The target is the DUF559 domain-containing protein from Stieleria neptunia.

Target sequence: MLRNRRCRNQKFRREYPIAPYTVDFCCVDLKLIVEVDGKQLQTDEGRQYDQRRDQYLAEQGYQVVRIPGYEALRNPAAVRHQIEHAIDALL

Starting nanobody, numbered sequentially along the chain: QVQLVESGGGLVQAGGSLRLSCAASERTLSNFGMGWFRQAPGKEREFVAAISRSGRRTDYADSVKGRFTISRDNNKNTISLQMNSLKPEDTAVYYCAALFLLNRWPEESGYSHWGQGTQVTVSS

Predicted complex (target, then binder):
């Protein structure tokens, strides 16, 4: 979906650092993160880490589209629609 | 850290109206899509309405469409929920929340920050 690094004329950077974290894809202009996540840590420590990371990203003004990895493989058109919808919501 | 504070709840007779407001204590809401959820006694918290960051896109639960209107005023750093034609089944604690996962606006899990809630009671 973000293979060419563009969607709706928006440029995405891969493996983008937002210290102390790194995100899968980021449209810097919109502060939009796209993450393909095939795993959910179901331990208390894993949930707390994800919650702290999400709070930090939100406090820095970023918002996220989070895509399950299986959906990215099975239904790339639906994934593209979700990303396009998110971009439209931010413009 | 963003703290959200709801206001405007209270007791109202069926058929009446209330306007809920939500304000942030520290940071501007203009950076976030926002939502309203509600939780009746003994029930799970449910989606009521959402509004995009710009205010141009809104969505509503079927049970409130045509009666409730979500709006935002980014100059005043507030969002509001105008609730008309209230029914006893609208009785609940209402929560505002800041959207983080843009593709999960009808789900609790899509929101990163939550208010403490305001009680709305609709008598018959």
């Amino acid at each position: 979906m973000l293979r060419n690094r563009r969607c709706r004329n928006q440029k995405f950077r891969r493996e983008y650092p937002i210290a102390p974290y790194t995100v899968d894809f980021c449209c810097v202009d919109l502060k939009l993160i796209v993450e393909v996540d095939g795993k959910q840590l179901q331990t208390d420590e894993g949930r707390q880490y994800d919650q702290r990371r999400d709070q930090y990203l939100a406090e820095q003004g970023y918002q996220v589209v989070r895509i399950p990895g299986y959906e990215a493989l099975r239904n790339p058109a639906a994934v593209r629609h979700q990303i396009e919808h998110a971009i439209d919501a931010l413009l | 850290q963003v703290q959200l504070v709801e206001s405007g709840g209270g007791l109202v007779q069926a058929g009446g109206s209330l306007r809920l407001s939500c304000a942030a204590s520290e940071r501007t809401l203009s950076n976030f899509g926002m939502g309203w959820f509600r939780q009746a006694p003994g029930k799970e918290r449910e989606f009521v309405a959402a509004i995009s960051r710009s205010g141009r896109r809104t969505d509503y639960a079927d049970s409130v469409k045509g009666r409730f209107t979500i709006s935002r005023d980014n100059n005043k750093n507030t969002i509001s929920l105008q609730m008309n034609s209230l029914k006893p089944e609208d009785t609940a604690v209402y929560y505002c929340a800041a959207l983080f996962l843009l593709n999960r606006w009808p789900e609790e899990s899509g929101y990163s920050h939550w208010g403490q809630g305001t009680q709305v009671t609709v008598s018959s």

All structures here are predictions, and every outcome is computed from their interfaces rather than measured.

## Variant 1: positions 100 and 112

Changing the nanobody's F to I at position 100 and S to D at position 112 scores far below the starting design. F100, in CDR3, originally packs against target D54, L57, A58 and V64, while S112 only grazes A58. The variant has no reliable pose. Losing the ring is a plausible cause, but the replacements cannot be separated.

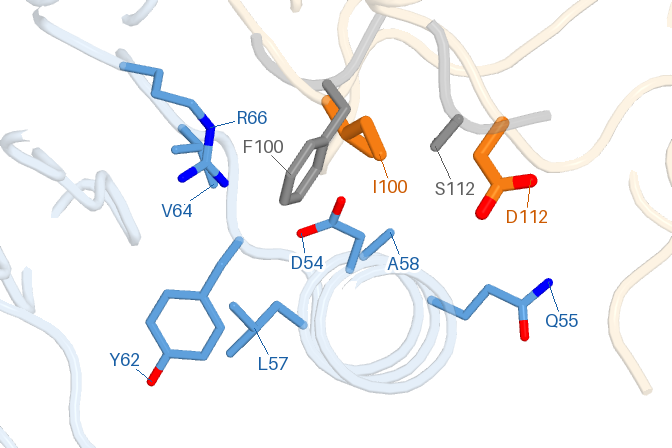
F to I at position 100 and S to D at position 112 near target D54, A58 and V64, with old side chains gray, new ones orange and target residues blue. Throughout, dashed lines are the polar contacts of just the one model drawn; only those that persist from model to model count as bonds in the text.

## Variant 2: positions 27 and 100

With R to Q at position 27 and F to Y at position 100, the design scores below the start. CDR1 loses a marginal contact with target E59. Y100 hydrogen-bonds to target D54 but no longer packs against L57. Either replacement could be responsible.

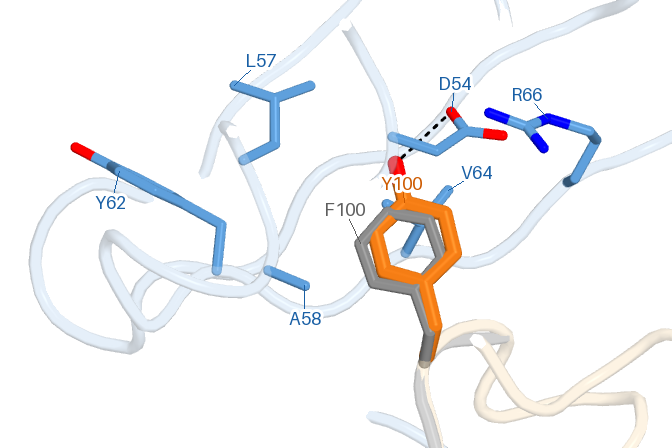
F to Y at position 100, with target D54, L57 and V64.

## Variant 3: position 112

S to M at position 112 scores above the start and becomes the running best. Where serine only brushes target A58, the longer, flexible methionine lies against D54 and Q55 on the same helix, which may explain the gain. Nanobody F32 also picks up target G61, and nanobody R57 forms a salt bridge with target D88.

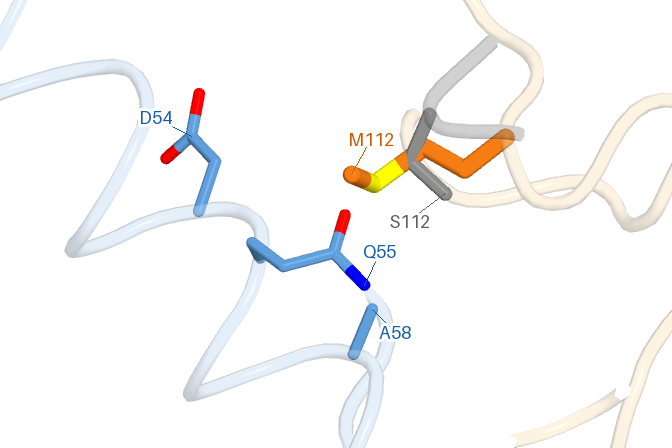
S to M at position 112, with target D54, Q55 and A58.

## Variant 4: positions 29 and 54

Next come L to F at position 29 and S to Y at position 54, which score above the running best and are both kept. Neither residue at 29 touches the target steadily. In CDR2, Y54 covers target L90 and L91, hydrophobic surface that serine hardly reaches. That makes tyrosine the more visible contributor, although an indirect effect of F29 remains possible.

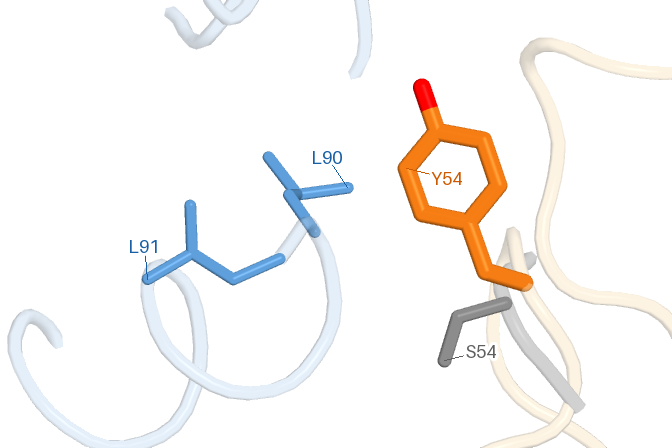
S to Y at position 54, with target L90 and L91.

## Variant 5: positions 99 and 100

L to A at position 99 plus F to R at position 100 scores far below the running best. No dependable pose emerges. L99 only skims target Q63, whereas F100 occupies a largely nonpolar patch that probably suits a charged arginine poorly. Both replacements may contribute.

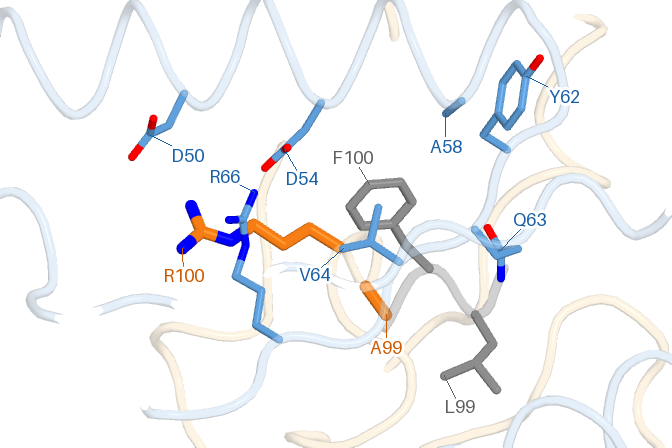
L to A at position 99 and F to R at position 100, with target D54, Q63 and V64.

## Variant 6: positions 54 and 56

Y to T at position 54 with R to K at position 56 scores about level with the running best, which stays. T54 makes only glancing contact with the target's C-terminal residues. K56 retains arginine's hydrogen bond to the target L91 backbone but loses its packing. Extensive CDR2 packing here therefore seems dispensable.

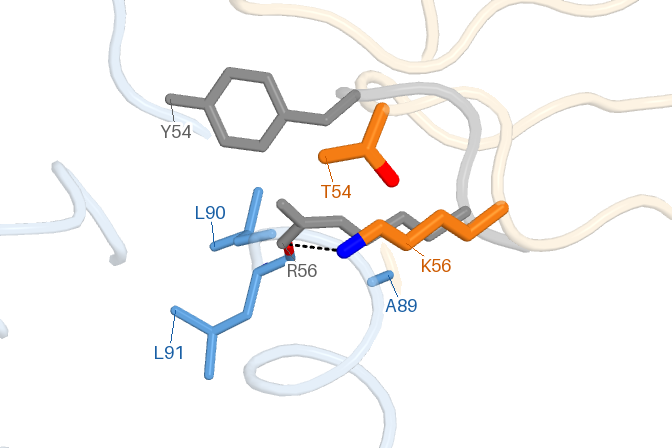
Y to T at position 54 and R to K at position 56, with target L90 and L91.

## Variant 7: position 57

Replacing R with Y at position 57 leaves the result essentially unchanged, and R57 is retained. Arginine packs against target D88, and tyrosine against both D88 and A89. Despite the acidic neighbor, this CDR2 position apparently needs no positive charge.

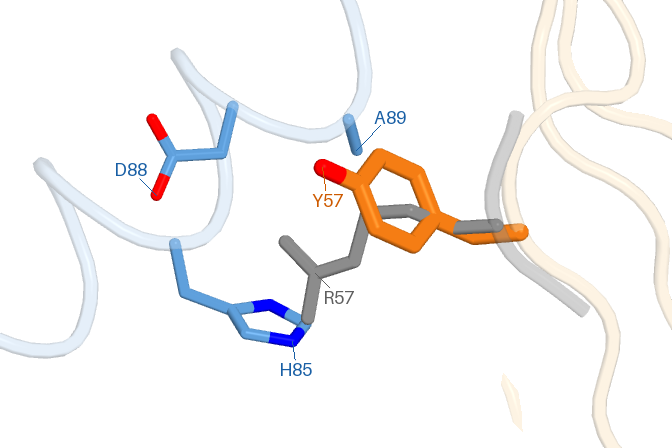
R to Y at position 57, with target D88 and A89.

## Variant 8: positions 53 and 100

The pair R to Y at position 53 and F to A at position 100 scores far below the running best. R53 normally hydrogen-bonds to the target L30 backbone and packs against L90, and alanine is too small to cover F100's patch. With two contact sites altered and no trustworthy pose, the loss cannot be apportioned.

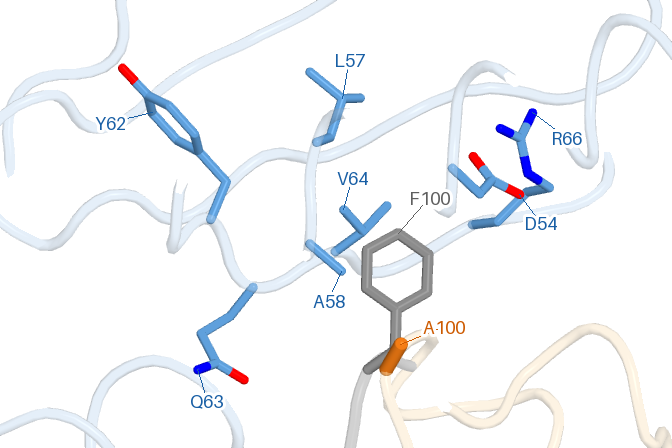
F to A at position 100, with target D54, L57, A58 and V64.

## Variant 9: position 99

On its own, L to A at position 99 scores below the running best. Both residues merely brush target Q63, so the contacts do not explain it. Leucine may instead support the shape of CDR3. The drop is smaller than in variant 5, suggesting that R100 adds damage there.

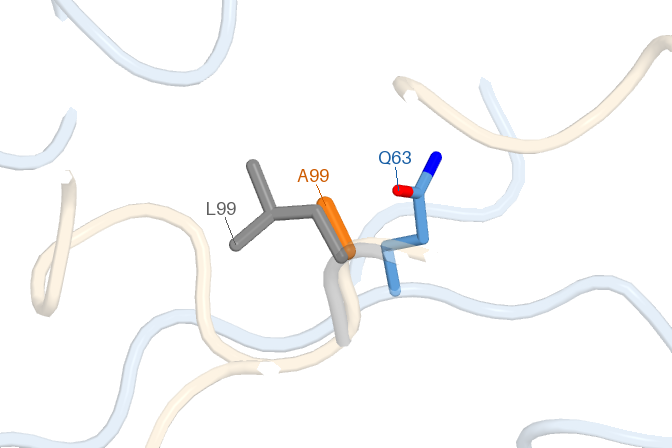
L to A at position 99, with target Q63.

## Variant 10: positions 53 and 103

Combining R to Y at position 53 with N to L at position 103 puts the design far below the running best. The pose becomes uncertain. N103's hydrogen bonds to target Q82 and the R66 backbone call for a polar side chain, which leucine lacks. However, Y53 also appears in variant 8 and could account for much of both drops.

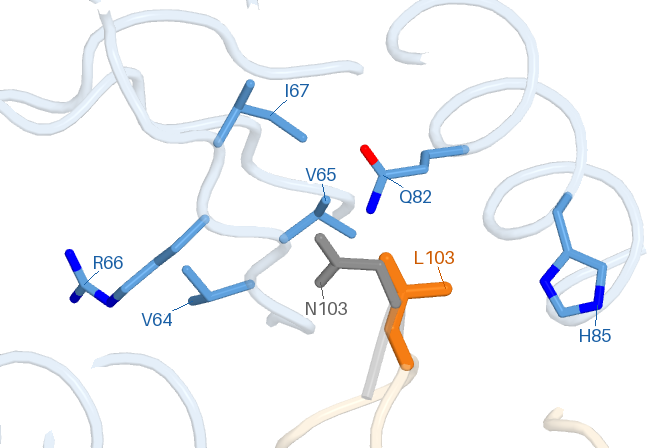
N to L at position 103, with target V65, R66 and Q82.

## Variant 11: position 101

L to S at position 101 scores far below the running best. Leucine rests on target V64 and R66, while serine scarcely reaches V64. CDR2 also loses packing against target A89 and L90. This single replacement suggests that the target's strand needs nonpolar bulk here.

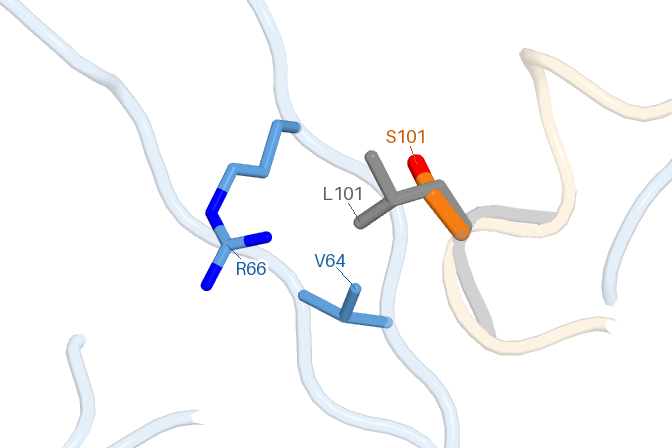
L to S at position 101, with target V64 and R66.

## Variant 12: positions 33 and 106

G to V at position 33 and P to R at position 106 together score above the running best, and both carry forward. Position 33, in CDR1, keeps its backbone hydrogen bond to target Q63, and position 106 has no stable target contact either way. Nanobody W105 gains packing against target A89. Better loop positioning is a possible explanation, with neither replacement isolated.

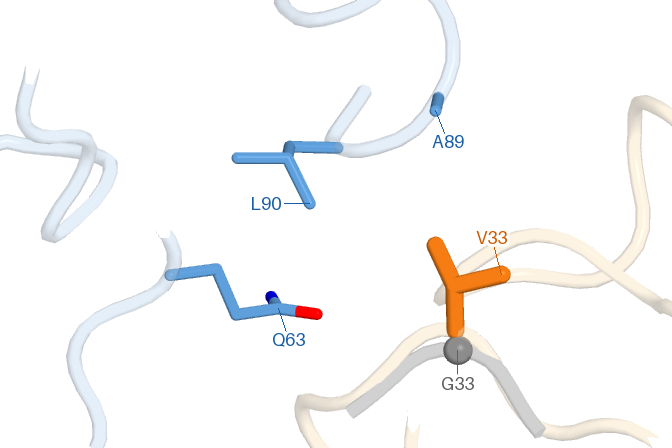
G to V at position 33, with target Q63, A89 and L90.

## Variant 13: position 112

Reverting M to S at position 112 scores about the same as the running best, so methionine stays. Packing against target D54 and Q55 gives way to a faint touch on A58. The benefit in variant 3 seems to depend on the rest of the design.

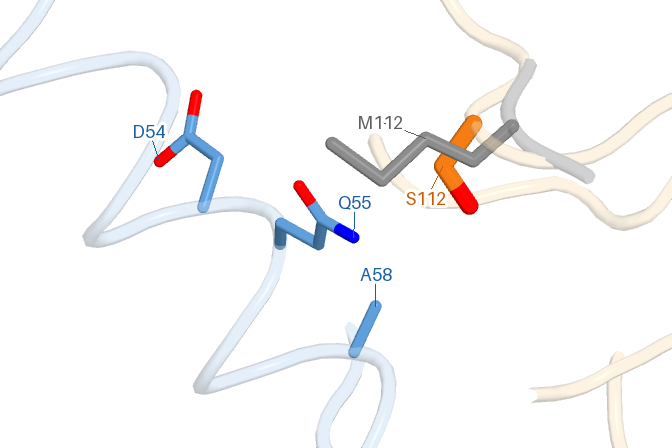
M to S at position 112, with target D54, Q55 and A58.

## Variant 14: position 102

With L to Y at position 102, the design falls far below the running best. Leucine packs against target Q63, A86 and L90, between strand and helix. Tyrosine keeps the backbone hydrogen bond with target V64 but loses A86, and nanobody F32 and R53 each lose a contact. The ring is probably too bulky for this space.

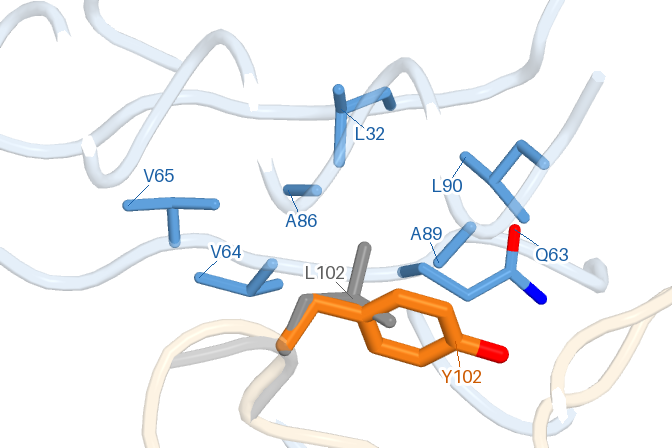
L to Y at position 102, with target Q63, A86 and L90.

## Variant 15: positions 52 and 103

S to W at position 52 alongside N to E at position 103 scores below the running best. W52 packs against target A89 as serine does, but neighboring CDR2 residues lose contacts. E103 touches target Q82 without either of asparagine's hydrogen bonds, plausibly because its side chain cannot donate them. Crowding and lost hydrogen bonds could both matter.

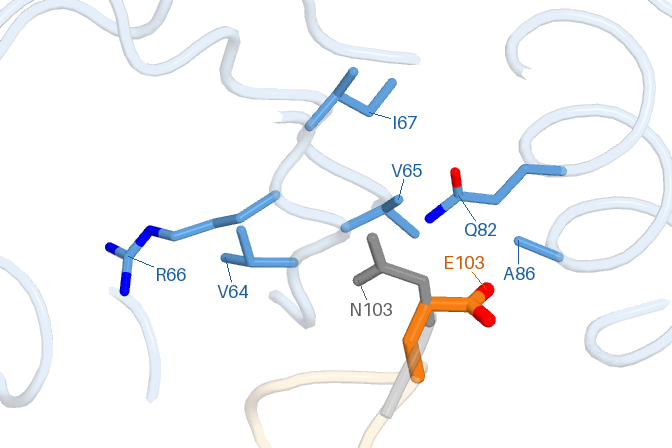
N to E at position 103, with target V65, R66 and Q82.

## Variant 16: positions 54 and 57

Y to W at position 54 and R to Q at position 57 roughly match the running best and are not adopted. W54 still packs against target L91 and trades packing on L90 for a hydrogen bond to its backbone. Q57 touches target D88 without arginine's salt bridge. Both positions again look tolerant.

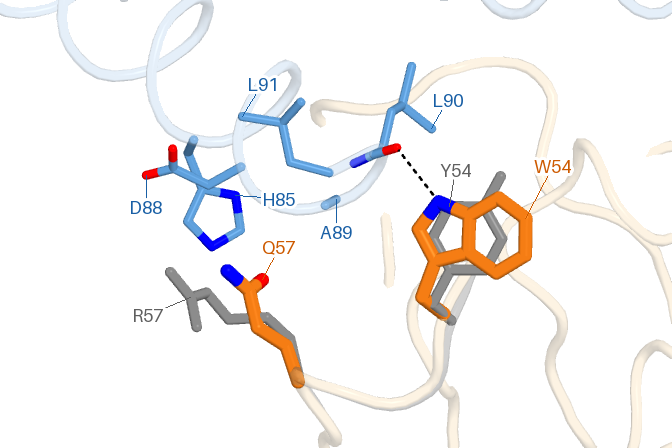
Y to W at position 54 and R to Q at position 57, with target D88, L90 and L91.

## Variant 17: positions 99 and 102

The variant carrying L to F at position 99 and L to M at position 102 scores far below the running best. F99 gains a backbone hydrogen bond to target Q63, and M102 keeps leucine's partners while adding packing on V64. These contacts do not explain the drop, which might reflect a poorer fit at either position.

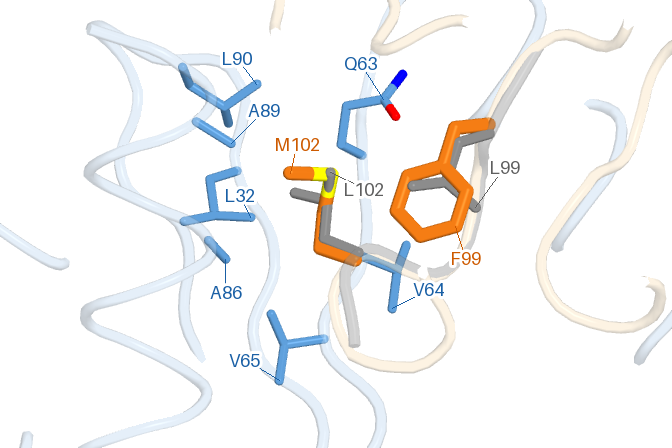
L to F at position 99 and L to M at position 102, with target Q63, V64 and A86.

## Variant 18: positions 100 and 102

F to Q at position 100 with L to V at position 102 lands far below the running best. Q100 hydrogen-bonds to the target D54 backbone but gives up packing on D54, L57 and V64. The shorter V102 keeps leucine's partners. Losing the ring is the more evident cause, though valine may contribute.

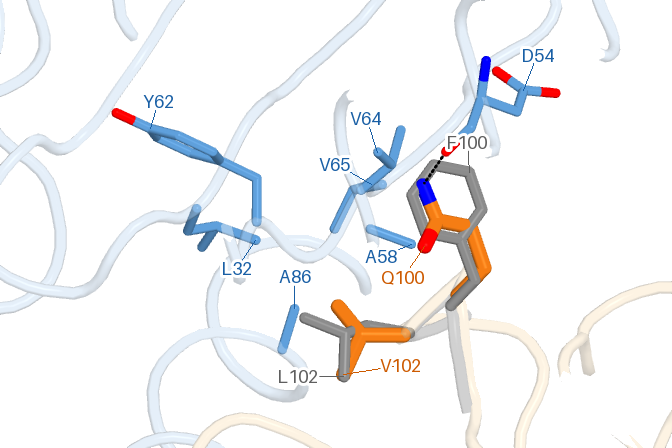
F to Q at position 100 and L to V at position 102, with target D54, V64 and A86.

## Variant 19: position 100

Alone, F to Y at position 100 scores on a par with the running best, and F100 remains. Tyrosine again exchanges packing on target L57 for a hydrogen bond to D54, while its ring still covers A58 and V64. The drop in variant 2 may therefore stem from nanobody Q27 or from that earlier background.

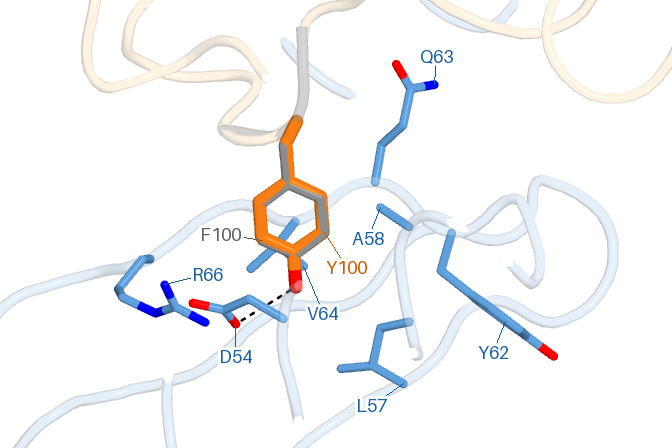
F to Y at position 100, with target D54, L57, A58 and V64.

## The overall best

Variant 12 is the overall best, scoring far above the start with a confidently predicted interface. It carries F29, V33, Y54, R106 and M112.

Final sequence: QVQLVESGGGLVQAGGSLRLSCAASERTFSNFVMGWFRQAPGKEREFVAAISRYGRRTDYADSVKGRFTISRDNNKNTISLQMNSLKPEDTAVYYCAALFLLNRWREESGYMHWGQGTQVTVSS

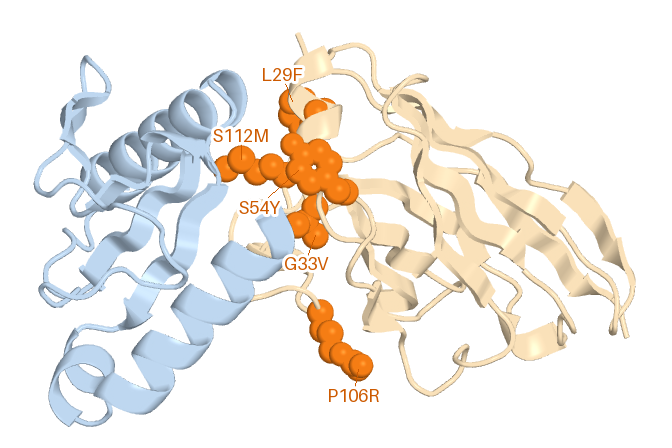
The final complex, with the target pale blue, the nanobody pale orange and side chains differing from the start as orange spheres.

## What this target wants

The predictions favor a CDR3 that runs along the target's Q63 to R66 strand, with nanobody positions 100 and 102 forming backbone hydrogen bonds to V64. Position 100 appears to need an aromatic ring, F or Y, over target D54, A58 and V64. Leucine is favored at 101, against target V64 and R66, and at 102, against A86 and L90. L99 is worth keeping despite its slight contact. So are N103 and R53, which hydrogen-bond to the target, though neither is tested alone.

The edges allow more freedom: nanobody positions 54, 56, 57 and 112 accept other side chains with little predicted change. The V33 and R106 pair is favored, perhaps for loop shape.

The predictions argue against nonaromatic residues at 100, serine at 101, tyrosine at 102 and, less certainly, tyrosine at 53. Extra contacts or a new hydrogen bond do not appear to compensate for disturbing the CDR3 core.